# Substitutions in a minibinder against a bacterial immunity protein 30 domain

The binder covers a largely helical surface of a bacterial immunity protein 30 domain-containing protein. This surface combines aromatic and aliphatic side chains with charged groups and a short glycine-phenylalanine loop. The binder is a 66-residue miniprotein with three helices.

Target sequence: MDGEDFKEVCAYYGAAMYFAQCLEHGIANAMIFLDLIPRTKGKWTDEEYENYYASNFDKTLGNLIKALKSVSTLPADLEEKLTESRNKRAYLAHHFFREAMDMLAAGKYEEVIESLESYRSFFEETDQSLDKFIMPVMIKSGFTEERMQQALKEYNELMKNGS

Starting binder sequence: SLSFYESDDPETQKILSKGFDWFLDRFPKIVEKAKETGEEAAAIAAVIAFLEKMLERAREYLEEDQ

All structures and outcomes are computational predictions of the interface, untested by experiment. Each variant is built on and compared with the current lead, the best design so far, which is initially the starting binder. All substitutions are in the binder.

## 1. p.Leu55Phe

With p.Leu55Phe, predicted affinity for the target decreases. In helix 3, the new ring lies against target Glu145, Met148 and Gln149, just as leucine does, while binder Ile48 loses contact with target Leu152. The larger side chain gains no partner and may disturb the seating of the helix.

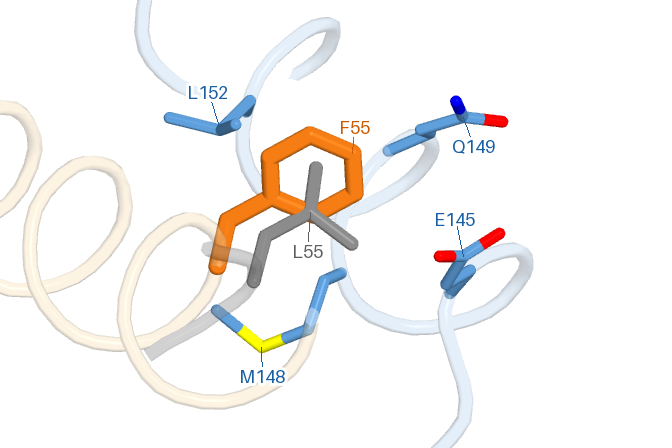
Close-up of p.Leu55Phe with target Glu145, Met148, Gln149 and Leu152, showing the old side chain in gray, the new one in orange and target residues in blue. Dashes in these pictures mark polar contacts in a single prediction; the text follows the consensus of the predictions, so the two can differ.

## 2. p.Glu6Asp + p.Ala58Pro

With p.Glu6Asp + p.Ala58Pro in place, the binder is predicted to bind far worse, and no reliable complex emerges. In the lead, binder Glu6 only grazes target Lys140, and binder Ala58 lightly touches target Met135, Ile139 and Met148. Proline lacks the amide hydrogen needed within a helix, so distortion of helix 3 is plausible, although neither substitution is tested alone.

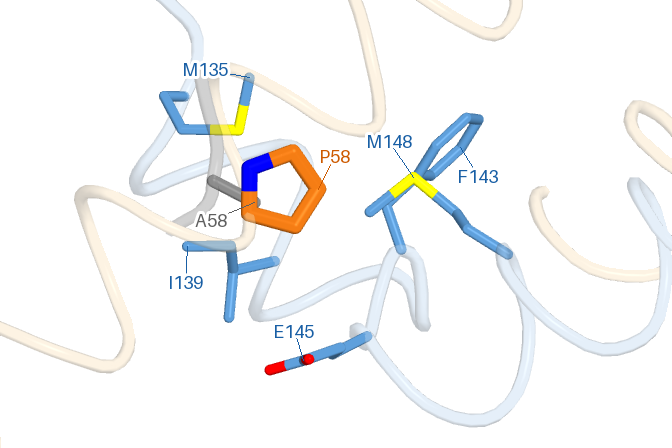
Close-up of p.Ala58Pro, laid onto the earlier design's pose, with target Met135, Ile139 and Met148.

## 3. p.Glu11Lys + p.Leu24Phe

Following p.Glu11Lys + p.Leu24Phe, the modelled binding is weaker. Binder position 11 makes no stable target contact with either charge. Also in helix 2, Leu24 merely brushes target Ala151, whereas Phe24 reaches target Phe143, Arg147 and Met148. However, binder Tyr5 loses its backbone hydrogen bond to target Lys140. Added packing at one site does not ensure a better interface overall.

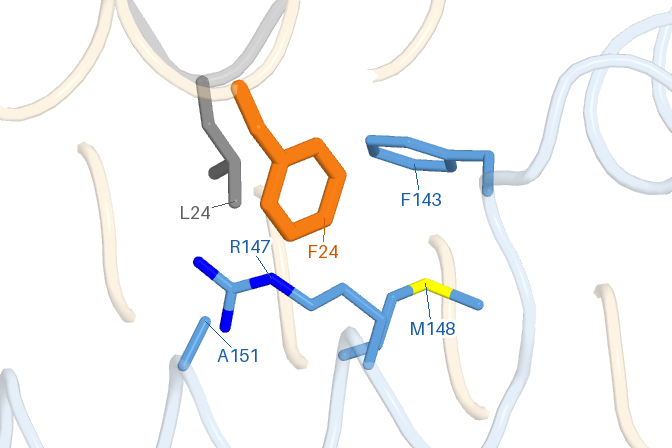
Close-up of p.Leu24Phe with target Phe143, Arg147, Met148 and Ala151.

## 4. p.Phe23Val + p.Glu52Trp

With p.Phe23Val + p.Glu52Trp, predicted affinity falls sharply, and the binder cannot be placed with confidence. In the lead, Phe23 of helix 2 meets target Phe33 and Phe143, and Glu52 of helix 3 rests on target Leu152. Valine may be too short to span the aromatic pair, and tryptophan may crowd its site. Either could account for the loss.

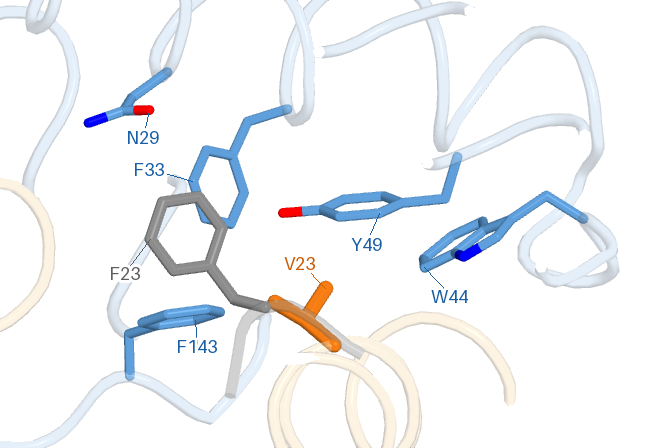
Close-up of p.Phe23Val with target Asn29, Phe33, Trp44, Tyr49 and Phe143.

## 5. p.Gly19Phe + p.Leu55Tyr

With p.Gly19Phe + p.Leu55Tyr in place, the binder is expected to bind much worse. Binder position 19 trades a backbone hydrogen bond with target Ser141 for packing against that residue and target Phe33, Ile37, Trp44 and Phe143. Binder Tyr55 keeps leucine's partners, reaches target Leu152 and hydrogen-bonds to target Gln149.

Binder Phe23, however, loses target Phe33, and binder Ile48 loses target Leu152, as in variant 1. The two rings may displace established packing, but their effects are not separated.

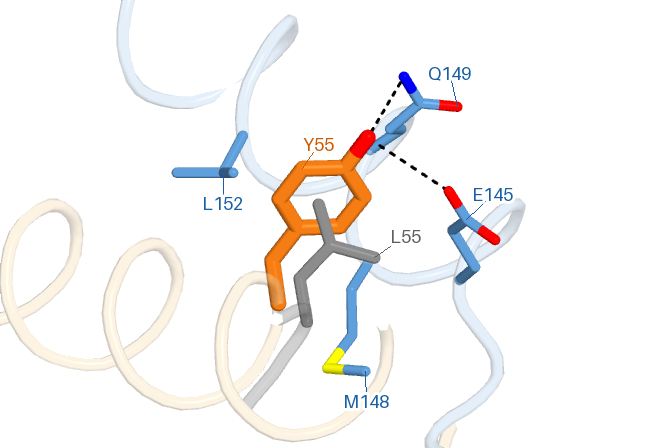
Close-up of p.Leu55Tyr with target Glu145, Met148, Gln149 and Leu152.

## 6. p.Tyr5Lys

Following p.Tyr5Lys, the binder is predicted to bind far more weakly. Tyr5 in helix 1 packs against target Phe33, Val137 and Lys140, hydrogen-bonds to the backbone of target Phe33, and uses its own backbone to bond with target Lys140. Lysine maintains none of this, and binder Phe4 also loses target Pro38. This single substitution points to Tyr5 as an anchor, probably because it combines a nonpolar ring with a hydroxyl group.

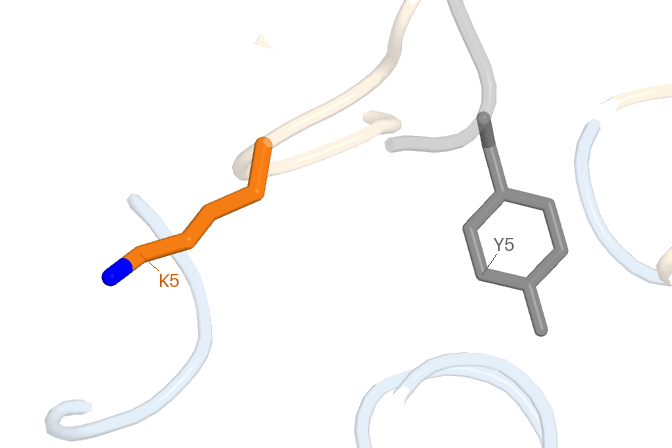
Close-up of p.Tyr5Lys with the old binder laid onto the new pose and no target residue near enough to draw.

## 7. p.Ser1Val + p.Val47Trp

With p.Ser1Val + p.Val47Trp, computed affinity drops steeply. At the binder's N-terminus, valine turns glancing contacts with target Leu34 and Val71 into packing. In helix 3, Trp47 has no stable target contact, whereas Val47 rests on target Tyr155. Binder Leu51 now meets that tyrosine, while binder Ile44 loses target Leu158 and binder Phe23 loses target Phe33. The pattern suggests that tryptophan shifts the interface, though it is not tested alone.

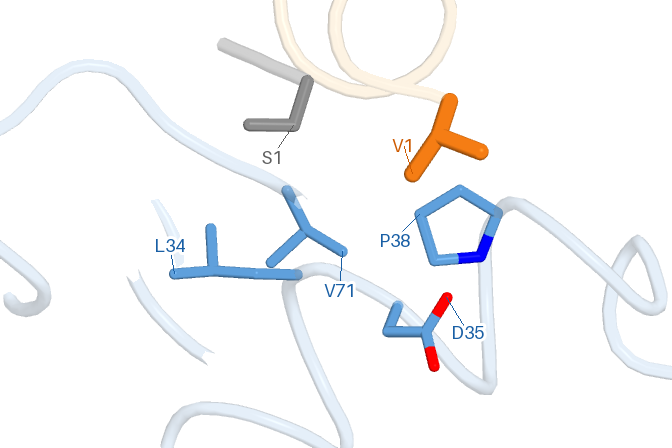
Close-up of p.Ser1Val, with the old binder laid onto the new pose, showing target Leu34, Asp35, Pro38 and Val71.

## 8. p.Phe4Tyr + p.Arg26Tyr

With p.Phe4Tyr + p.Arg26Tyr in place, the binder is predicted to bind about equally well, and the lead is unchanged. Binder Tyr4 keeps target Pro38 but loses target Ile37. Binder Tyr26 retains packing on target Tyr49 but gives up the salt bridge to target Glu50, while binder Trp22 gains target Tyr49. The salt bridge appears dispensable here, unless other changes offset its loss.

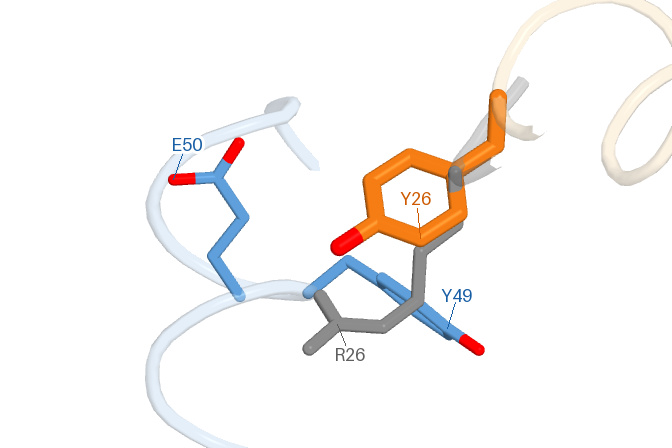
Close-up of p.Arg26Tyr, with the old binder laid onto the new pose, showing target Tyr49 and Glu50.

## 9. p.Leu55Ile

Following p.Leu55Ile, the modelled binding is about as strong as before, so leucine stays. Isoleucine keeps target Glu145, Met148 and Gln149 and adds target Leu152. Binder Leu51 and Met54 gain target Met148, while binder Leu62 loses target Ile139. Together with the aromatic variants, this suggests that the site suits a medium-sized aliphatic side chain.

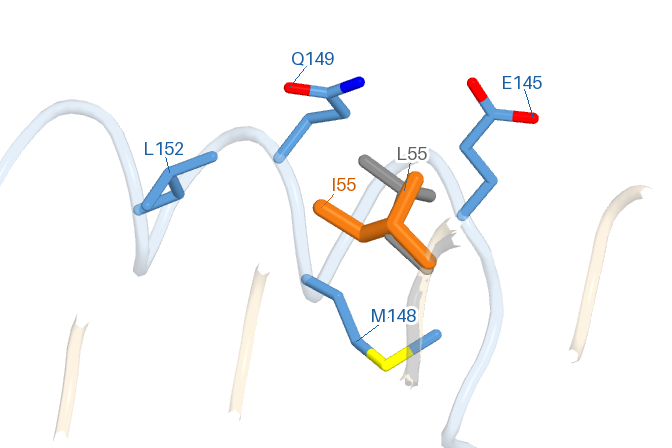
Close-up of p.Leu55Ile with target Glu145, Met148, Gln149 and Leu152.

## 10. p.Leu2Glu + p.Tyr5Glu

With p.Leu2Glu + p.Tyr5Glu, predicted affinity decreases greatly. Neither glutamate in helix 1 holds a target contact. The light touch of binder Leu2 on target Leu34 and Val137 disappears, along with the packing and hydrogen bonds of binder Tyr5. As in variant 6, binder Leu16 gains a backbone hydrogen bond to target Ser141, apparently without making up the loss. Neither charge seems to replace the tyrosine, although Glu2 may also contribute.

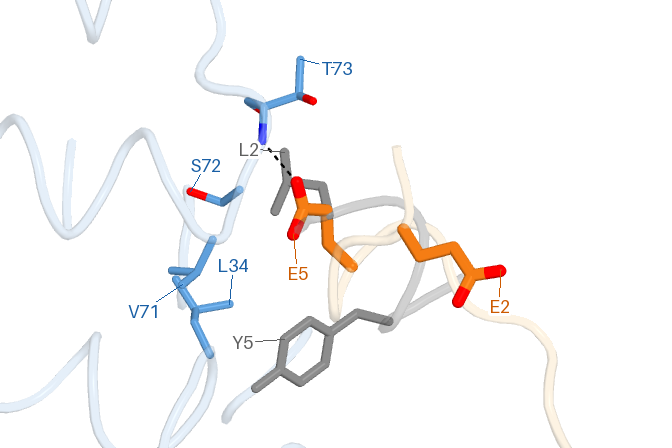
Close-up of p.Leu2Glu + p.Tyr5Glu, with the old binder laid onto the new pose, showing target Leu34, Val71, Ser72 and Thr73.

## 11. p.Leu24Gly

With p.Leu24Gly in place, the binder is expected to bind far worse, and no dependable binding mode is found. Binder Leu24 only skims target Ala151, so direct contacts do not explain the result. Glycine removes nonpolar bulk and makes the backbone more flexible, which may undermine helix 2 or its packing within the binder.

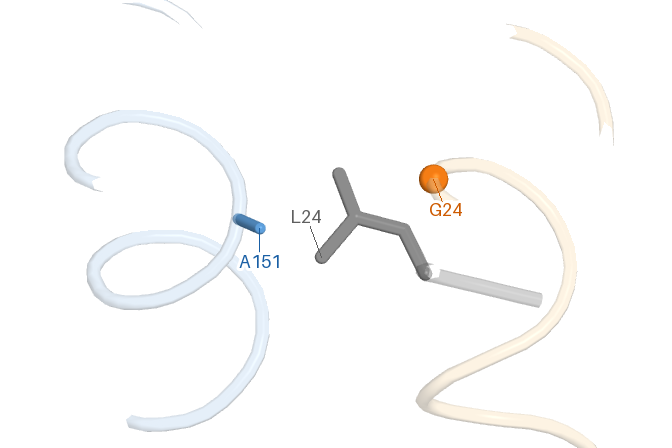
Close-up of p.Leu24Gly with target Ala151.

## 12. p.Ser17Ala

Following p.Ser17Ala, predicted binding is essentially unchanged, and the substitution is not retained. Binder Ser17 in helix 2 forms a backbone hydrogen bond to target Arg147, whereas alanine only brushes target Lys140, Ser141 and Arg147. Neither that bond nor the serine hydroxyl appears to matter much.

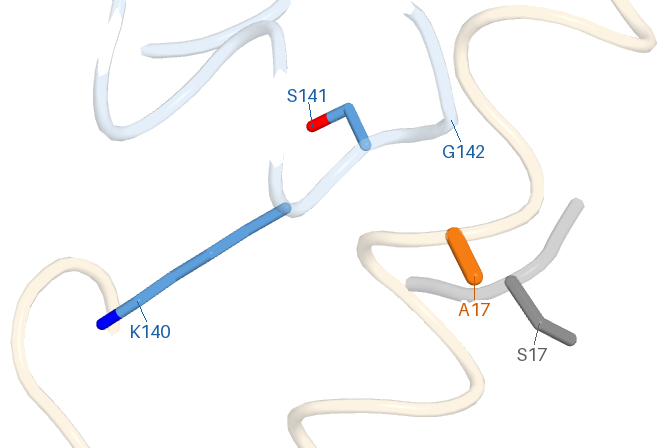
Close-up of p.Ser17Ala with target Lys140, Ser141 and Gly142.

## 13. p.Gly19Ile

With p.Gly19Ile, predicted affinity increases, and this variant becomes the current lead. Binder position 19 exchanges its backbone hydrogen bond with target Ser141 for packing on target Ile37 and Ser141. Binder Phe4 gains target Lys41, binder Arg26 gains packing on target Glu50, and binder Trp22 trades target Gly42 for Tyr49. Isoleucine plausibly fills space beside target Ile37 without the crowding suspected for phenylalanine in variant 5.

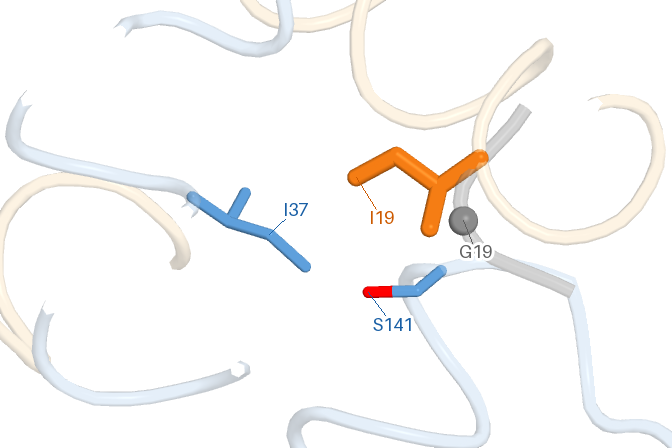
Close-up of p.Gly19Ile with target Ile37 and Ser141.

## 14. p.Lys29Tyr + p.Met54Ala

With p.Lys29Tyr + p.Met54Ala in place, the binder is predicted to bind worse than the Ile19 lead. Binder Lys29 forms a salt bridge with target Asp46, which the uncharged tyrosine scarcely reaches. Binder Met54 packs against target Met138, whereas alanine only grazes target Met135, Met138 and Met148. A charge pair and nonpolar packing are lost together, so the cost cannot be assigned to either.

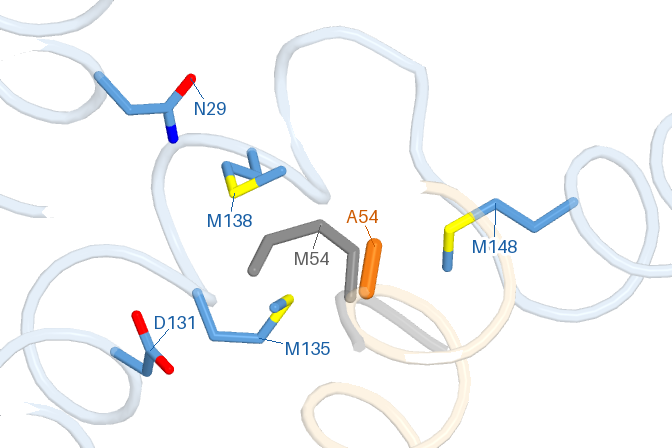
Close-up of p.Met54Ala with target Asp131, Met135, Met138 and Met148.

## 15. p.Phe27Arg + p.Tyr61Asn

Following p.Phe27Arg + p.Tyr61Asn, the modelled binding is much weaker. Binder Arg27 still lies against target Tyr155 but replaces an aromatic ring with a charged group. In helix 3, Tyr61 covers target Met135, Pro136 and Ile139, while asparagine keeps only Met135. A short polar side chain is probably a poor cover for this nonpolar patch, although arginine may share responsibility.

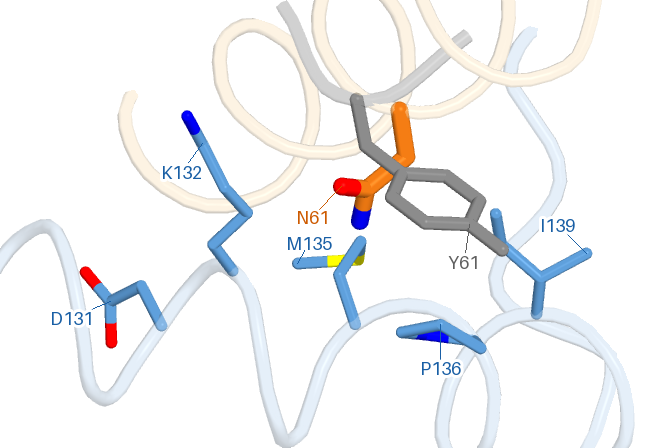
Close-up of p.Tyr61Asn with target Met135, Pro136 and Ile139.

## 16. p.Ile19Gly + p.Pro28Asp

With p.Ile19Gly + p.Pro28Asp, computed affinity rises, and this variant becomes the current lead. Binder Gly19 gives up the isoleucine packing and restores the backbone hydrogen bond with target Ser141. Binder Pro28 hardly contacts target Tyr155, whereas Asp28 hydrogen-bonds to it through both side chain and backbone. Binder Phe27 loses that tyrosine, while binder Phe20 gains target Ala151 and binder Trp22 gains target Ile37.

This variant differs from the starting binder only by p.Pro28Asp, which isolates the gain over the start. Aspartate supplies a carboxylate and a backbone amide hydrogen, both absent from proline, and plausibly suits the target's tyrosine hydroxyl. The reversion itself is not shown to help, since Ile19 and Asp28 are not tested together.

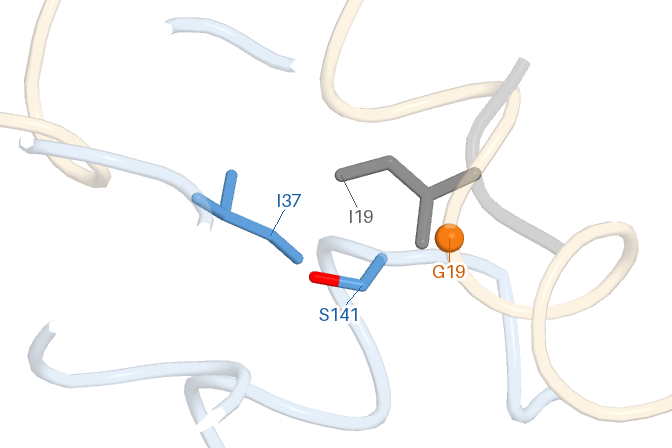
Close-up of p.Ile19Gly with target Ile37 and Ser141.

## 17. p.Met54Lys

With p.Met54Lys in place, the binder is expected to bind about the same, and the Asp28 lead stands. Binder Met54 packs against target Asp131 and Met138. Lysine keeps the Met138 contact and forms a salt bridge with Asp131, while binder Arg57 gains one with target Asp127. Its long aliphatic stem probably stands in for methionine, but the added charge pairs bring no clear benefit.

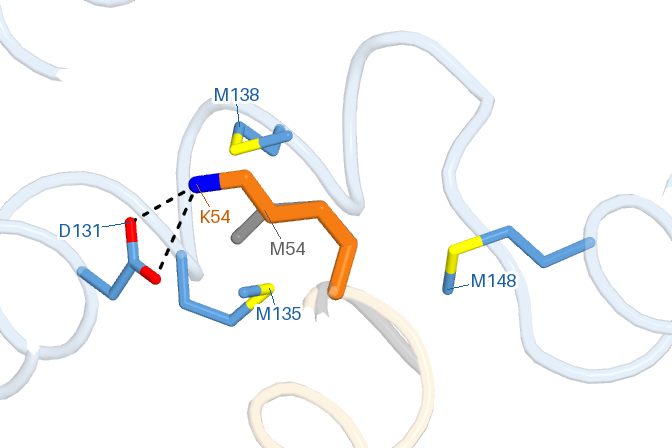
Close-up of p.Met54Lys with target Asp131, Met135, Met138 and Met148.

## 18. p.Ser17Glu

Following p.Ser17Glu, predicted binding is about as strong as before, and serine is kept. Either residue makes only marginal contact with target Arg147, so the added negative charge produces no salt bridge. Binder Ile48 loses target Met159 without evident cost. As in variant 12, binder position 17 appears tolerant.

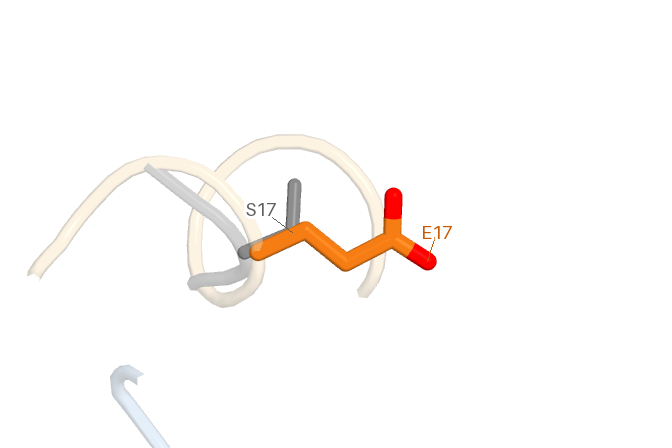
Close-up of p.Ser17Glu, with no target residue near enough to draw.

## 19. p.Phe20Trp + p.Phe23Leu

With p.Phe20Trp + p.Phe23Leu, predicted affinity falls markedly. Binder Trp20 keeps the phenylalanine's contacts around the target's Gly142–Phe143 loop. Binder Leu23 keeps target Phe143 but loses target Asn29, Ile32 and Phe33. The backbone bond from binder Gly19 to target Ser141 also disappears, as does the salt bridge from binder Asp21 to target Arg147. Leucine may underfill its site, as suspected for valine, or tryptophan may displace its neighbours.

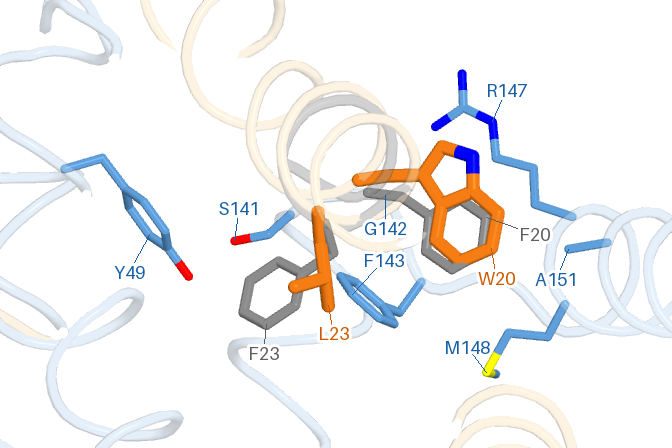
Close-up of p.Phe20Trp + p.Phe23Leu with target Ser141, Gly142, Phe143, Arg147 and Met148.

## Final design and target preferences

The best design overall is variant 16, the starting binder with p.Pro28Asp. Its interface is modelled with confidence, and it is predicted to bind better than the start.

Final binder sequence: SLSFYESDDPETQKILSKGFDWFLDRFDKIVEKAKETGEEAAAIAAVIAFLEKMLERAREYLEEDQ

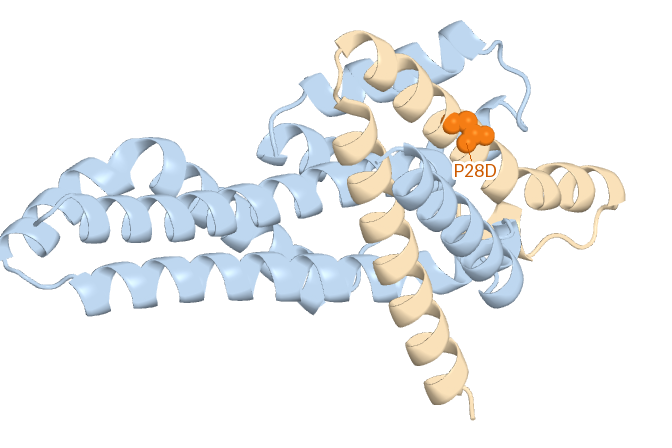
The whole final complex, with the target in pale blue, the binder in pale orange and the side chain that differs from the start as orange spheres.

The predictions favor tyrosine at binder position 5, against target Phe33, Val137 and Lys140, and aspartate at binder position 28, hydrogen-bonded to target Tyr155. They also support keeping binder Phe20 and Phe23 around target Phe143, and binder Tyr61 over target Met135, Pro136 and Ile139, although this evidence comes from paired substitutions. Binder position 19 accommodates glycine or isoleucine, with isoleucine preferred in the starting background.

Along helix 3, the predictions favor aliphatic packing: valine at binder position 47 against target Tyr155, and leucine or isoleucine at binder position 55 against target Met148. Binder position 54 accepts a long side chain, methionine or lysine, beside target Met138. Binder position 17 is permissive, and extra salt bridges near target Asp131 offer no clear predicted gain.

The predictions most clearly argue against a charged residue at binder position 5, glycine at 24 and phenylalanine at 55. Paired substitutions also caution against proline at binder position 58, smaller side chains at 23 or 61, and bulky rings at 19, 47 or 52. Overall, they favor side chains that fit the available space and preserve their neighbours' contacts.